Designing a minibinder against a nucleotidyltransferase substrate-binding protein

Our target is a nucleotidyltransferase substrate-binding protein from Gammaproteobacteria, possibly a single domain of it.

The target sequence: MLDFSSLKAGINSLQESIEVISRYTQANPSKDTPEFRTFRAGVIQNFEFTYELSWKAMRAWLAENLGKTTVDGITRKELFRLAAEHKLIDNVEPWFEYHYQRNQTSHTYEEKTAVEVYSVVNDFLQHSKKLSSRLNEKND

The starting minibinder: MKDEKELIKRAKRFLKILRELLEEFEKNGSGGDDGNDDIDKLIVKFLRRQIKHFEPFMKELEKD

Structure prediction before any mutation:
């Protein structure tokens, strides 16, 4: 029933997107290339994608283990508080920040969004890896 | 739901960009052993993996 392989794949893809842009800019410092713009879009897209997979995975676990009515209609912040209560995540505050940054990527120019996403993306990668590990441990 | 539709639209646009860049690399790519051959191989591998990653994810998002 609960399959978290999509979240794991998203985490791996996000990690690759961060590594690729880092290696590219070391070799090619110009940010005015189609390659750089593609890699920038890749970091943003992978962040947004993996963030969505993360909270949906929390919701699925909580629904399976506590019942669907527990998660019906709750807000994203309420979801994160419940996930922390059940030790899927350690702290809600980083996840509130990821939610804020995800909302910003929906509404702003790509360049400003990339700068703001870069400020949190490595931290998000580590927290999402921990989430993935905990979900798999608790799935048995 | 509105956020998910926007994510799907951006993912489709991103896939198009990935495919176009991959085509350019495959046409102009690796025949000559110029410097940075390892970086070009890294880029091609990344582009292929990103395409493979996002195609099925878009189907899963559309189910919701």
């Amino acid at each position: 029933m609960l399959d978290f392989s999509s979240l794991k794949a998203g985490i791996n893809s996000l990690q690759e997107s961060i590594e690729v842009i880092s290696r590219y800019t070391q070799a090619n410092p110009s940010k005015d290339t189609p390659e750089f713009r593609t890699f920038r879009a890749g970091v943003i897209q992978n962040f947004e994608f993996t963030y969505e997979l993360s909270w949906k995975a929390m919701r699925a676990w909580l629904a399976e283990n506590l019942g669907k009515t527990t998660v019906d209609g709750i807000t994203r912040k309420e979801l994160f508080r419940l996930a922390a209560e059940h030790k899927l995540i350690d702290n809600v505050e980083p996840w509130f920040e990821y939610h804020y940054q995800r909302n910003q990527t929906s509404h702003t120019y790509e360049e400003k969004t990339a700068v703001e996403v870069y400020s949190v993306v490595n931290d998000f990668l580590q927290h999402s890896k921990k989430l993935s590990s905990r979900l798999n441990e608790k799935n048995d | 739901m509105k956020d998910e539709k926007e994510l799907i639209k951006r993912a489709k646009r991103f896939l198009k960009i990935l495919r176009e860049l991959l085509e350019e690399f495959e046409k102009n790519g690796s025949g000559g052993d110029d410097g940075n051959d390892d970086i070009d191989k890294l880029i091609v591998k990344f582009l292929r993996r990103q395409i493979k990653h996002f195609e099925p994810f878009m189907k899963e998002l559309e189910k919701d």

Every structure here is computed, and every verdict on binding comes from a prediction rather than a measurement.

We begin with L18E and F25E, and predicted binding is weaker. Both sit in the binder's first helix, where Leu18 grazes the target's Thr38 and Phe25 rests against its Glu35. The candidate cannot be placed reliably, but an acid beside Glu35 would plausibly be repelled. We keep the starting design.

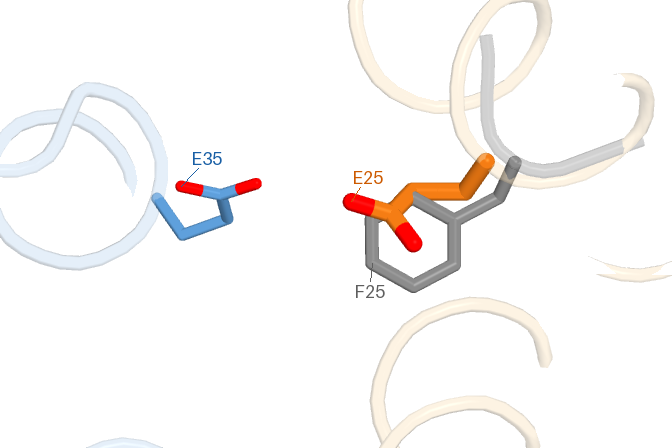
F25E beside the target's Glu35, with the old side chain gray, the new one orange and target residues blue. These views use one predicted model apiece and draw its polar contacts as dashes; a bond that most other predictions lack is treated as absent in the text.

Next come Q50Y, F57I and D64A, and predicted affinity falls sharply. In the binder's second helix, Gln50 hydrogen-bonds to the target's Ser13 and Asn46, and Phe57 lies against its Phe49 and Leu53. Asp64 is at the binder's free tail. With no trustworthy model of this candidate, we can only suspect that a bulkier residue at 50 or a smaller one at 57 spoils the fit.

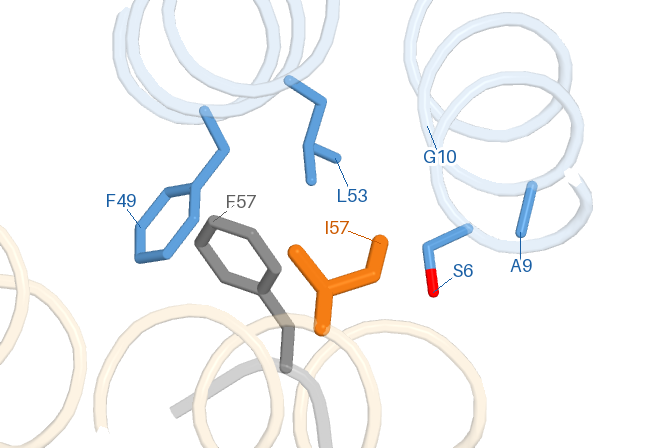
F57I with the target's Ser6, Ala9, Gly10, Phe49 and Leu53.

The candidate with L21F, R49K and F57Y underperforms in silico. On the binder, Lys49 preserves the salt bridge to the target's Glu16. But the new ring at 21 trades the target's Thr38 for Pro34, and the tyrosine at 57 loses its Leu53. The binder's Ile17, Phe25 and Ile43 also lose contacts, so the larger side chains may be unsettling both helices.

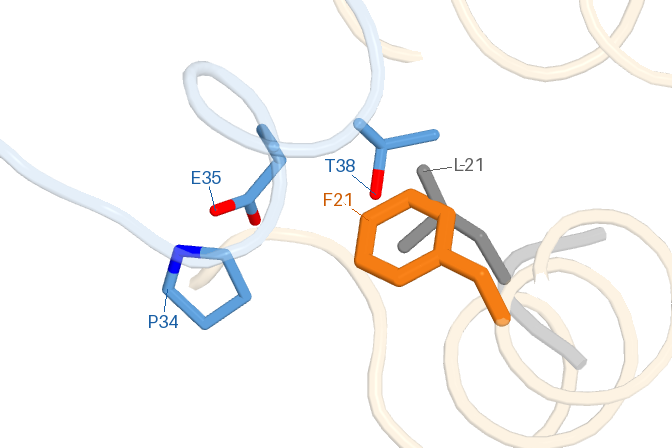
L21F near the target's Pro34, Glu35 and Thr38.

With L7K and F46N, predicted binding is much weaker. The binder's Leu7 had been lying against the target's Glu48, Phe49 and Glu52, and its Phe46 had covered Glu16, Ser17, Val20 and Phe39. The new arrangement is too uncertain to read, though losing a hydrophobic side chain from each helix is a likely cause.

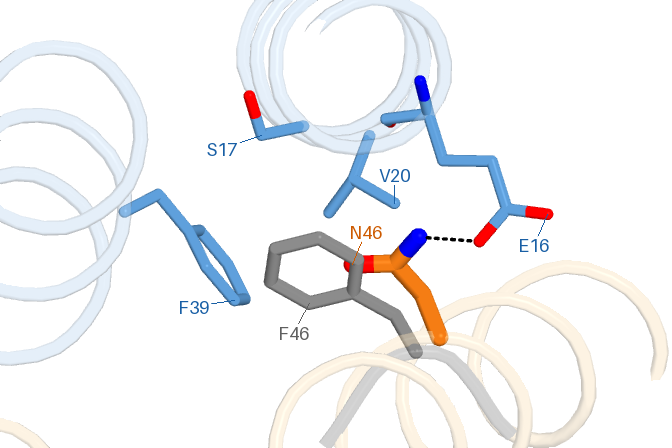
F46N with the target's Glu16, Ser17, Val20 and Phe39.

Now take L7I and F14Y: predicted affinity rises. The binder's Ile7 stays with the target's Glu48 and Glu52 while exchanging Phe49 for Arg102. Its Tyr14 covers the target's Ala41, Gly42 and Gln45, just as phenylalanine did, and its Ile39 newly reaches the target's Ala27. These modest shifts do not single out a cause. Both changes go forward in the best design so far.

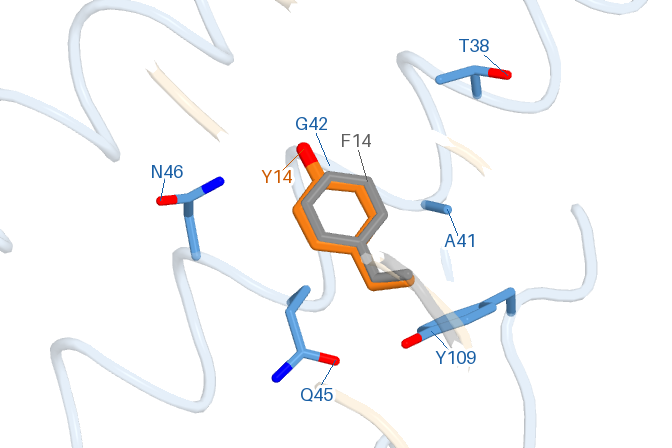
F14Y among target residues including Ala41, Gly42 and Gln45.

At the same positions, I7R and Y14N give weaker predicted binding. The binder's Arg7 loses the snug contacts of isoleucine and brings a positive charge near the target's Arg102. Its Asn14 hydrogen-bonds to the target's Gln45 but leaves Ala41 and Gly42 uncovered. Repulsion and lost nonpolar contact probably outweigh the new bond.

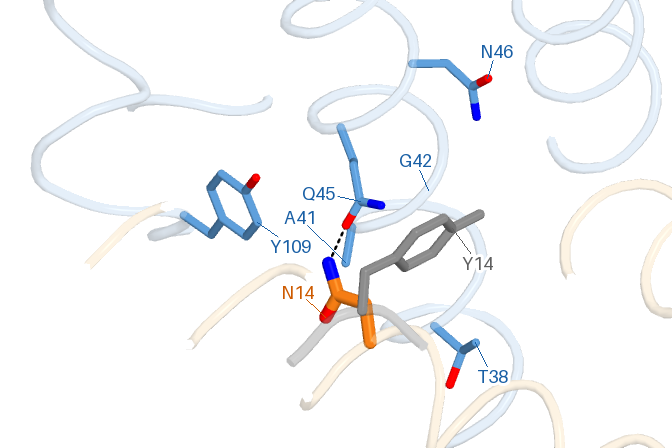
Y14N among target residues including Ala41, Gly42 and Gln45.

Pairing Y14V with F46Y yields a candidate that outperforms the best design so far in silico. The binder's Val14 still meets the target's Ala41 and Gln45, so a ring seems unnecessary there, and its Tyr46 keeps the neighbors phenylalanine had. The binder's Ile7 now reaches the target's Phe49, and Ala11 gains a backbone hydrogen bond with the target's Gln45. Some other contacts lapse, but the first helix may sit better. We carry both changes forward.

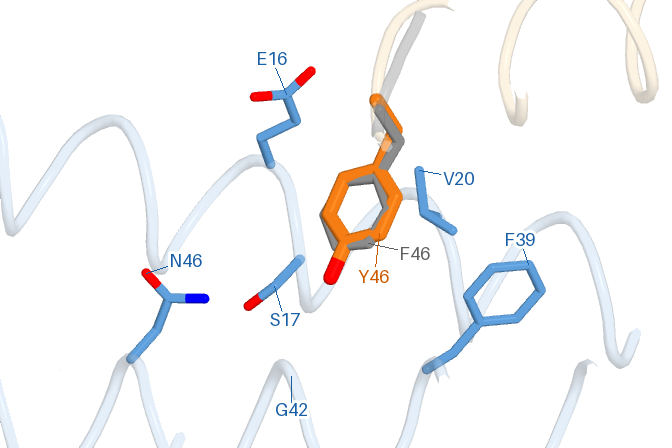
F46Y among target residues including Glu16, Ser17, Val20 and Phe39.

When we try D3E, F54I and L61F, predicted affinity drops steeply. The binder's Glu3 lies near the like-charged Glu52 of the target. At binder position 54, isoleucine holds the target's Phe49 but loses Gln45, while the ring at 61 adds Leu53 and gives up a backbone hydrogen bond to Lys56. Removing the ring at 54 is a reasonable suspect, though not a proven one.

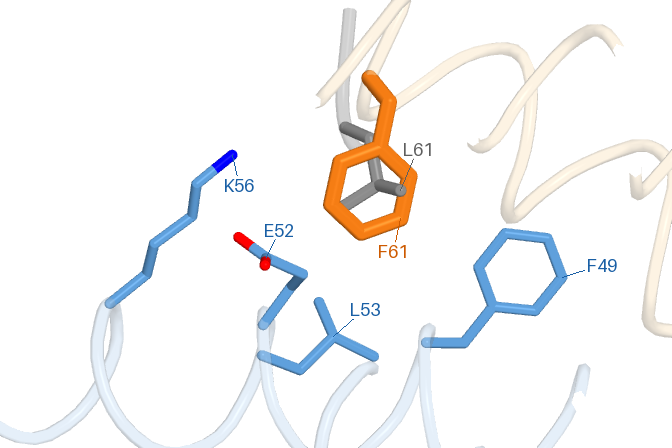
L61F with the target's Phe49, Glu52, Leu53 and Lys56.

The combination of F25E, I43V and L47V underperforms badly in silico. This time the model does show the binder's Glu25 close to the target's Glu35, acid against acid. The binder's Val43 still touches the target's Phe39, but its Val47 and Leu21 no longer do. Charge repulsion and thinner cover over that aromatic ring could both contribute.

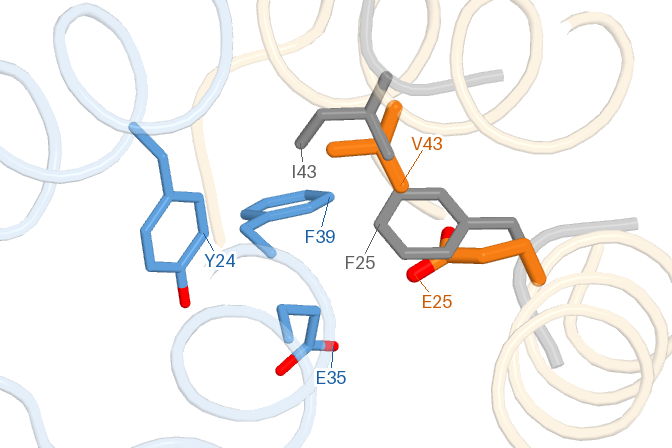
I43V and F25E with the target's Tyr24, Glu35 and Phe39.

For E4Q, R10K and Y46P, predicted binding is far weaker, and no dependable complex emerges. Beforehand, the binder's Glu4 forms a salt bridge with the target's Lys56, and its Arg10 engages the target's Glu48, Ser106 and Tyr109. Proline at 46 removes the ring over the target's Val20 and Phe39 and, lacking a backbone amide hydrogen, is likely to distort the second helix.

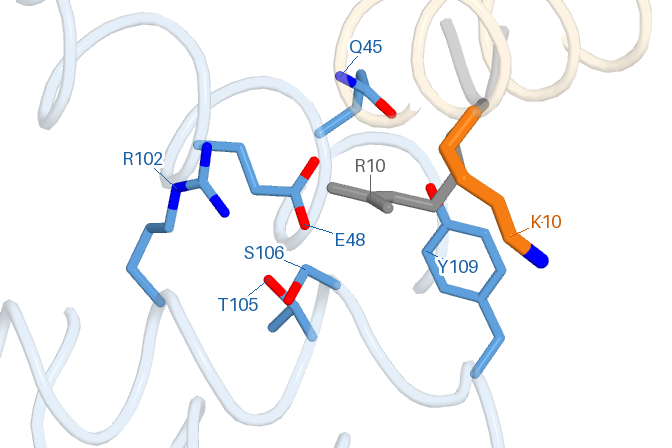
R10K, with the variant laid onto the earlier design's pose, near the target's Glu48, Ser106 and Tyr109.

A11G, I39L and Y46H come next, and predicted binding is stronger. The binder's His46 gives up the target's Phe39 but stays against Glu16, Ser17 and Val20 and adds a hydrogen bond to Glu16. A polar ring seems well suited to this partly polar patch. The binder's Gly11 only brushes the target's Gln45 and Phe49, and its Leu39 meets Arg23 as isoleucine did. Its Phe54 and Leu61 pick up the target's Asn46 and Leu53, respectively. The credit cannot be divided, and all three changes join the best design so far.

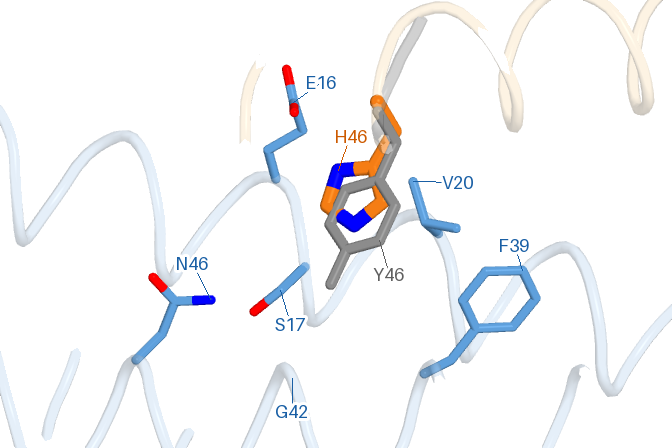
Y46H among target residues including Glu16, Ser17, Val20 and Phe39.

With R13L and L61W, predicted affinity falls. Binder position 13 has no lasting contact in either form. At 61, tryptophan keeps the target's Phe49 and Glu52 but loses Leu53 and Lys56, and the binder's Phe57 comes away from the target's Ala9, Gly10 and Ser13. The large ring may be displacing this end of the helix.

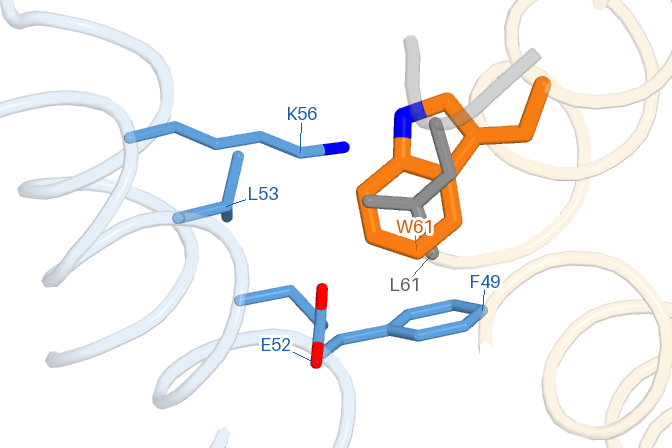
L61W, with the old binder laid onto the new pose, near the target's Phe49, Glu52, Leu53 and Lys56.

Our next candidate has I17R, L47F and F54L, and it underperforms by a wide margin in silico. The binder's Arg17 hardly reaches the target's Thr38, where isoleucine sat closely. Its Phe47 gains a firmer hold on the target's Phe39, but its Leu54 loses Gln45 and Asn46. Again an aliphatic residue at 54 retains only the target's Phe49, which suggests that the flat ring is needed to span this surface.

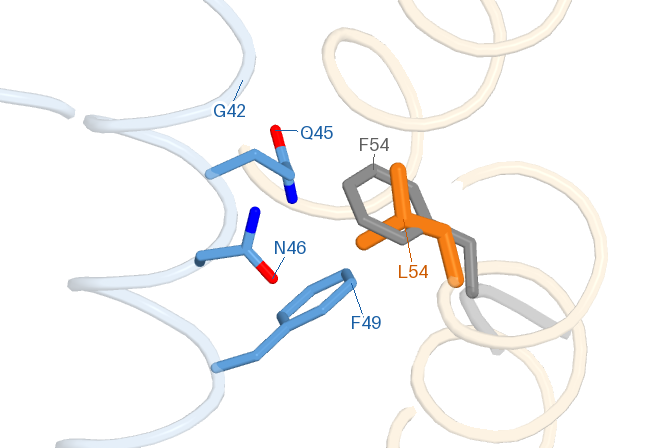
F54L with the target's Gly42, Gln45, Asn46 and Phe49.

Now consider E4I, I7A and P56Y, for which predicted affinity rises. The binder's Ile4 gives up a salt bridge to the target's Lys56, but escapes the like charge of Glu52 and settles against Trp55 and Lys56. Its Ala7 sheds side-chain contacts while keeping a backbone hydrogen bond with the target's Gln45. Its Tyr56 reaches the target's Ser6 and Ala9, which proline did not, and removing proline may also steady the helix. New contact on both helices plausibly explains the gain, and this trio becomes part of the best design so far.

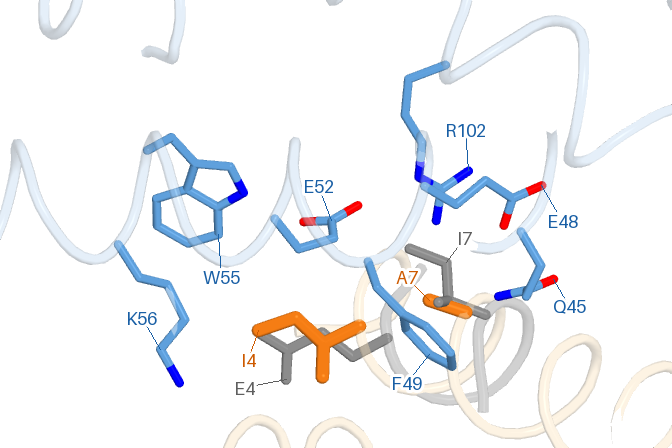
I7A and E4I among target residues including Gln45, Glu52, Trp55 and Lys56.

K5E, R10H and H53D leave predicted binding about the same. Binder position 5 stays clear of the target. The binder's His10 replaces the salt bridge to the target's Glu48 with a hydrogen bond and still touches Tyr109. Its Asp53 stays against the target's Ser13 without the earlier hydrogen bond. These polar contacts appear to allow some latitude, but we adopt none of the changes.

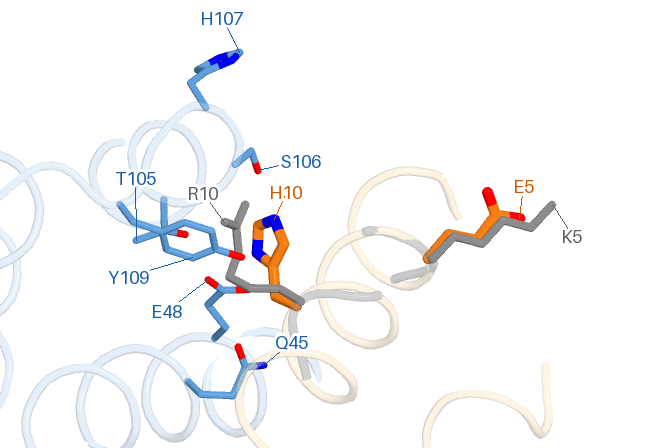
R10H and K5E, with target residues including Glu48, Ser106 and Tyr109.

Combining R10H with L42I also leaves predicted affinity essentially level. The binder's His10 again hydrogen-bonds to the target's Glu48, now without touching Ser106 or Tyr109, and its residue 42 shifts from the target's Val20 to Arg23. Keeping a partner for Glu48 may be enough at position 10. The best design so far stands.

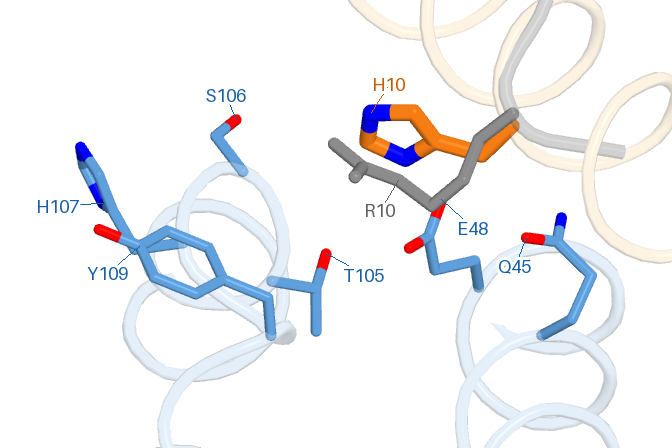
R10H among target residues including Glu48, Ser106 and Tyr109.

The candidate with K45A and R49K performs on a par with the best design so far in silico. Binder position 45 does not engage the target, and lysine at 49 makes the same salt bridge to the target's Glu16 as arginine. Either positive side chain seems to serve, and we keep what we had.

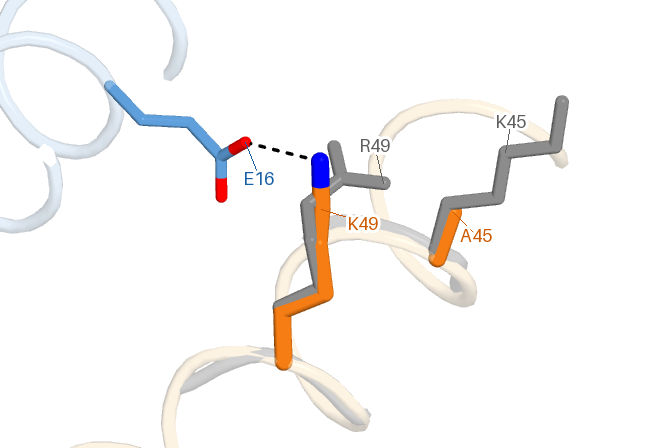
R49K and K45A, with the target's Glu16.

With D3E and E24H, predicted binding hardly moves. The binder's longer Glu3 forms salt bridges with the target's Arg76 and Arg102, but it also presses against the acidic Glu52, so attraction and repulsion may cancel. Binder position 24 remains out of contact. Neither change is kept.

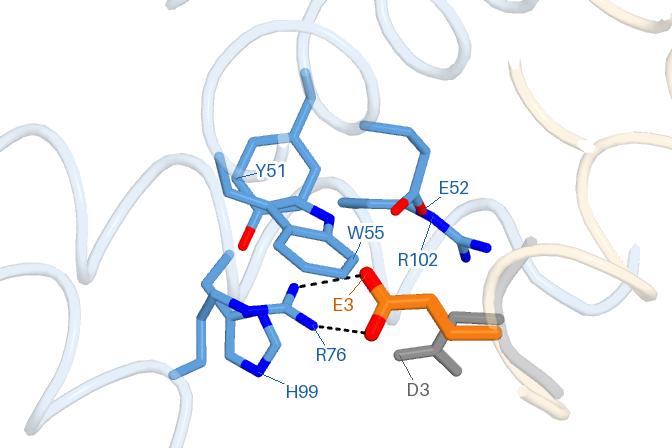
D3E among target residues including Glu52, Arg76 and Arg102.

D3E together with Q50L produces no real shift in predicted affinity. The binder's Glu3 again bridges to the target's Arg76 while crowding Glu52. Its Leu50 loses the hydrogen bonds to the target's Ser13 and Asn46 and makes only light contact there. Those bonds seem dispensable in this setting, perhaps offset by new contacts from the binder's Ala7 and Phe54. This pair is also set aside.

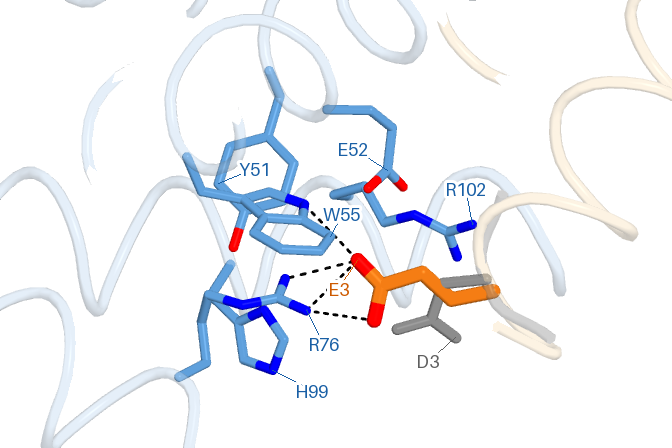
D3E with the target's Tyr51, Glu52, Trp55, Arg76, His99 and Arg102.

The overall best, then, is the candidate that introduced E4I, I7A and P56Y. Relative to the start it carries E4I, L7A, A11G, F14V, I39L, F46H and P56Y. Its predicted binding is far stronger, and its interface is modelled with confidence.

Here is its sequence: MKDIKEAIKRGKRVLKILRELLEEFEKNGSGGDDGNDDLDKLIVKHLRRQIKHFEYFMKELEKD

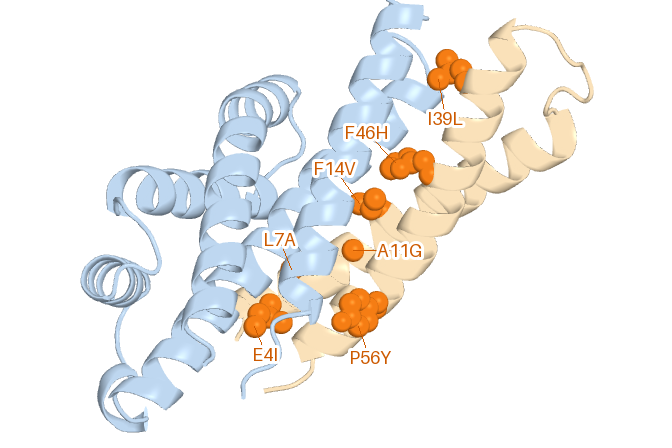
The whole final complex, with the target pale blue, the binder pale orange and side chains that differ from the start as orange spheres.

So what does this target want? Since the changes came in groups, these preferences are inferences. Along the binder's first helix, the predictions favor a hydrophobic residue at 4 against the target's Trp55 and Lys56, and accept small ones at 7 and 11. They favor a nonpolar contact at 14 beside the target's Ala41 and Gln45, where valine suffices, and arginine or histidine at 10 to meet its Glu48. The binder's Ile17, Leu21 and Phe25 are best left to cover the target's Glu35, Thr38 and Phe39.

Along the second helix, the predictions favor a ring at 46, with histidine able to hydrogen-bond to the target's Glu16, and a positive side chain at 49 for the same acid. They favor the binder's Ile43 against the target's Phe39, its Phe54, Phe57 and Leu61 around the target's Phe49 and Leu53, and its Tyr56 over the target's Ser6 and Ala9.

They weigh against an acid at binder position 25, a positive charge at 7 or 17, asparagine at 14, and asparagine or proline at 46. They also discourage replacing the phenylalanine at 54 or 57 and putting a bulky ring at 21, 50 or 61. An added salt bridge brings no evident predicted gain when the same side chain also crowds a like charge.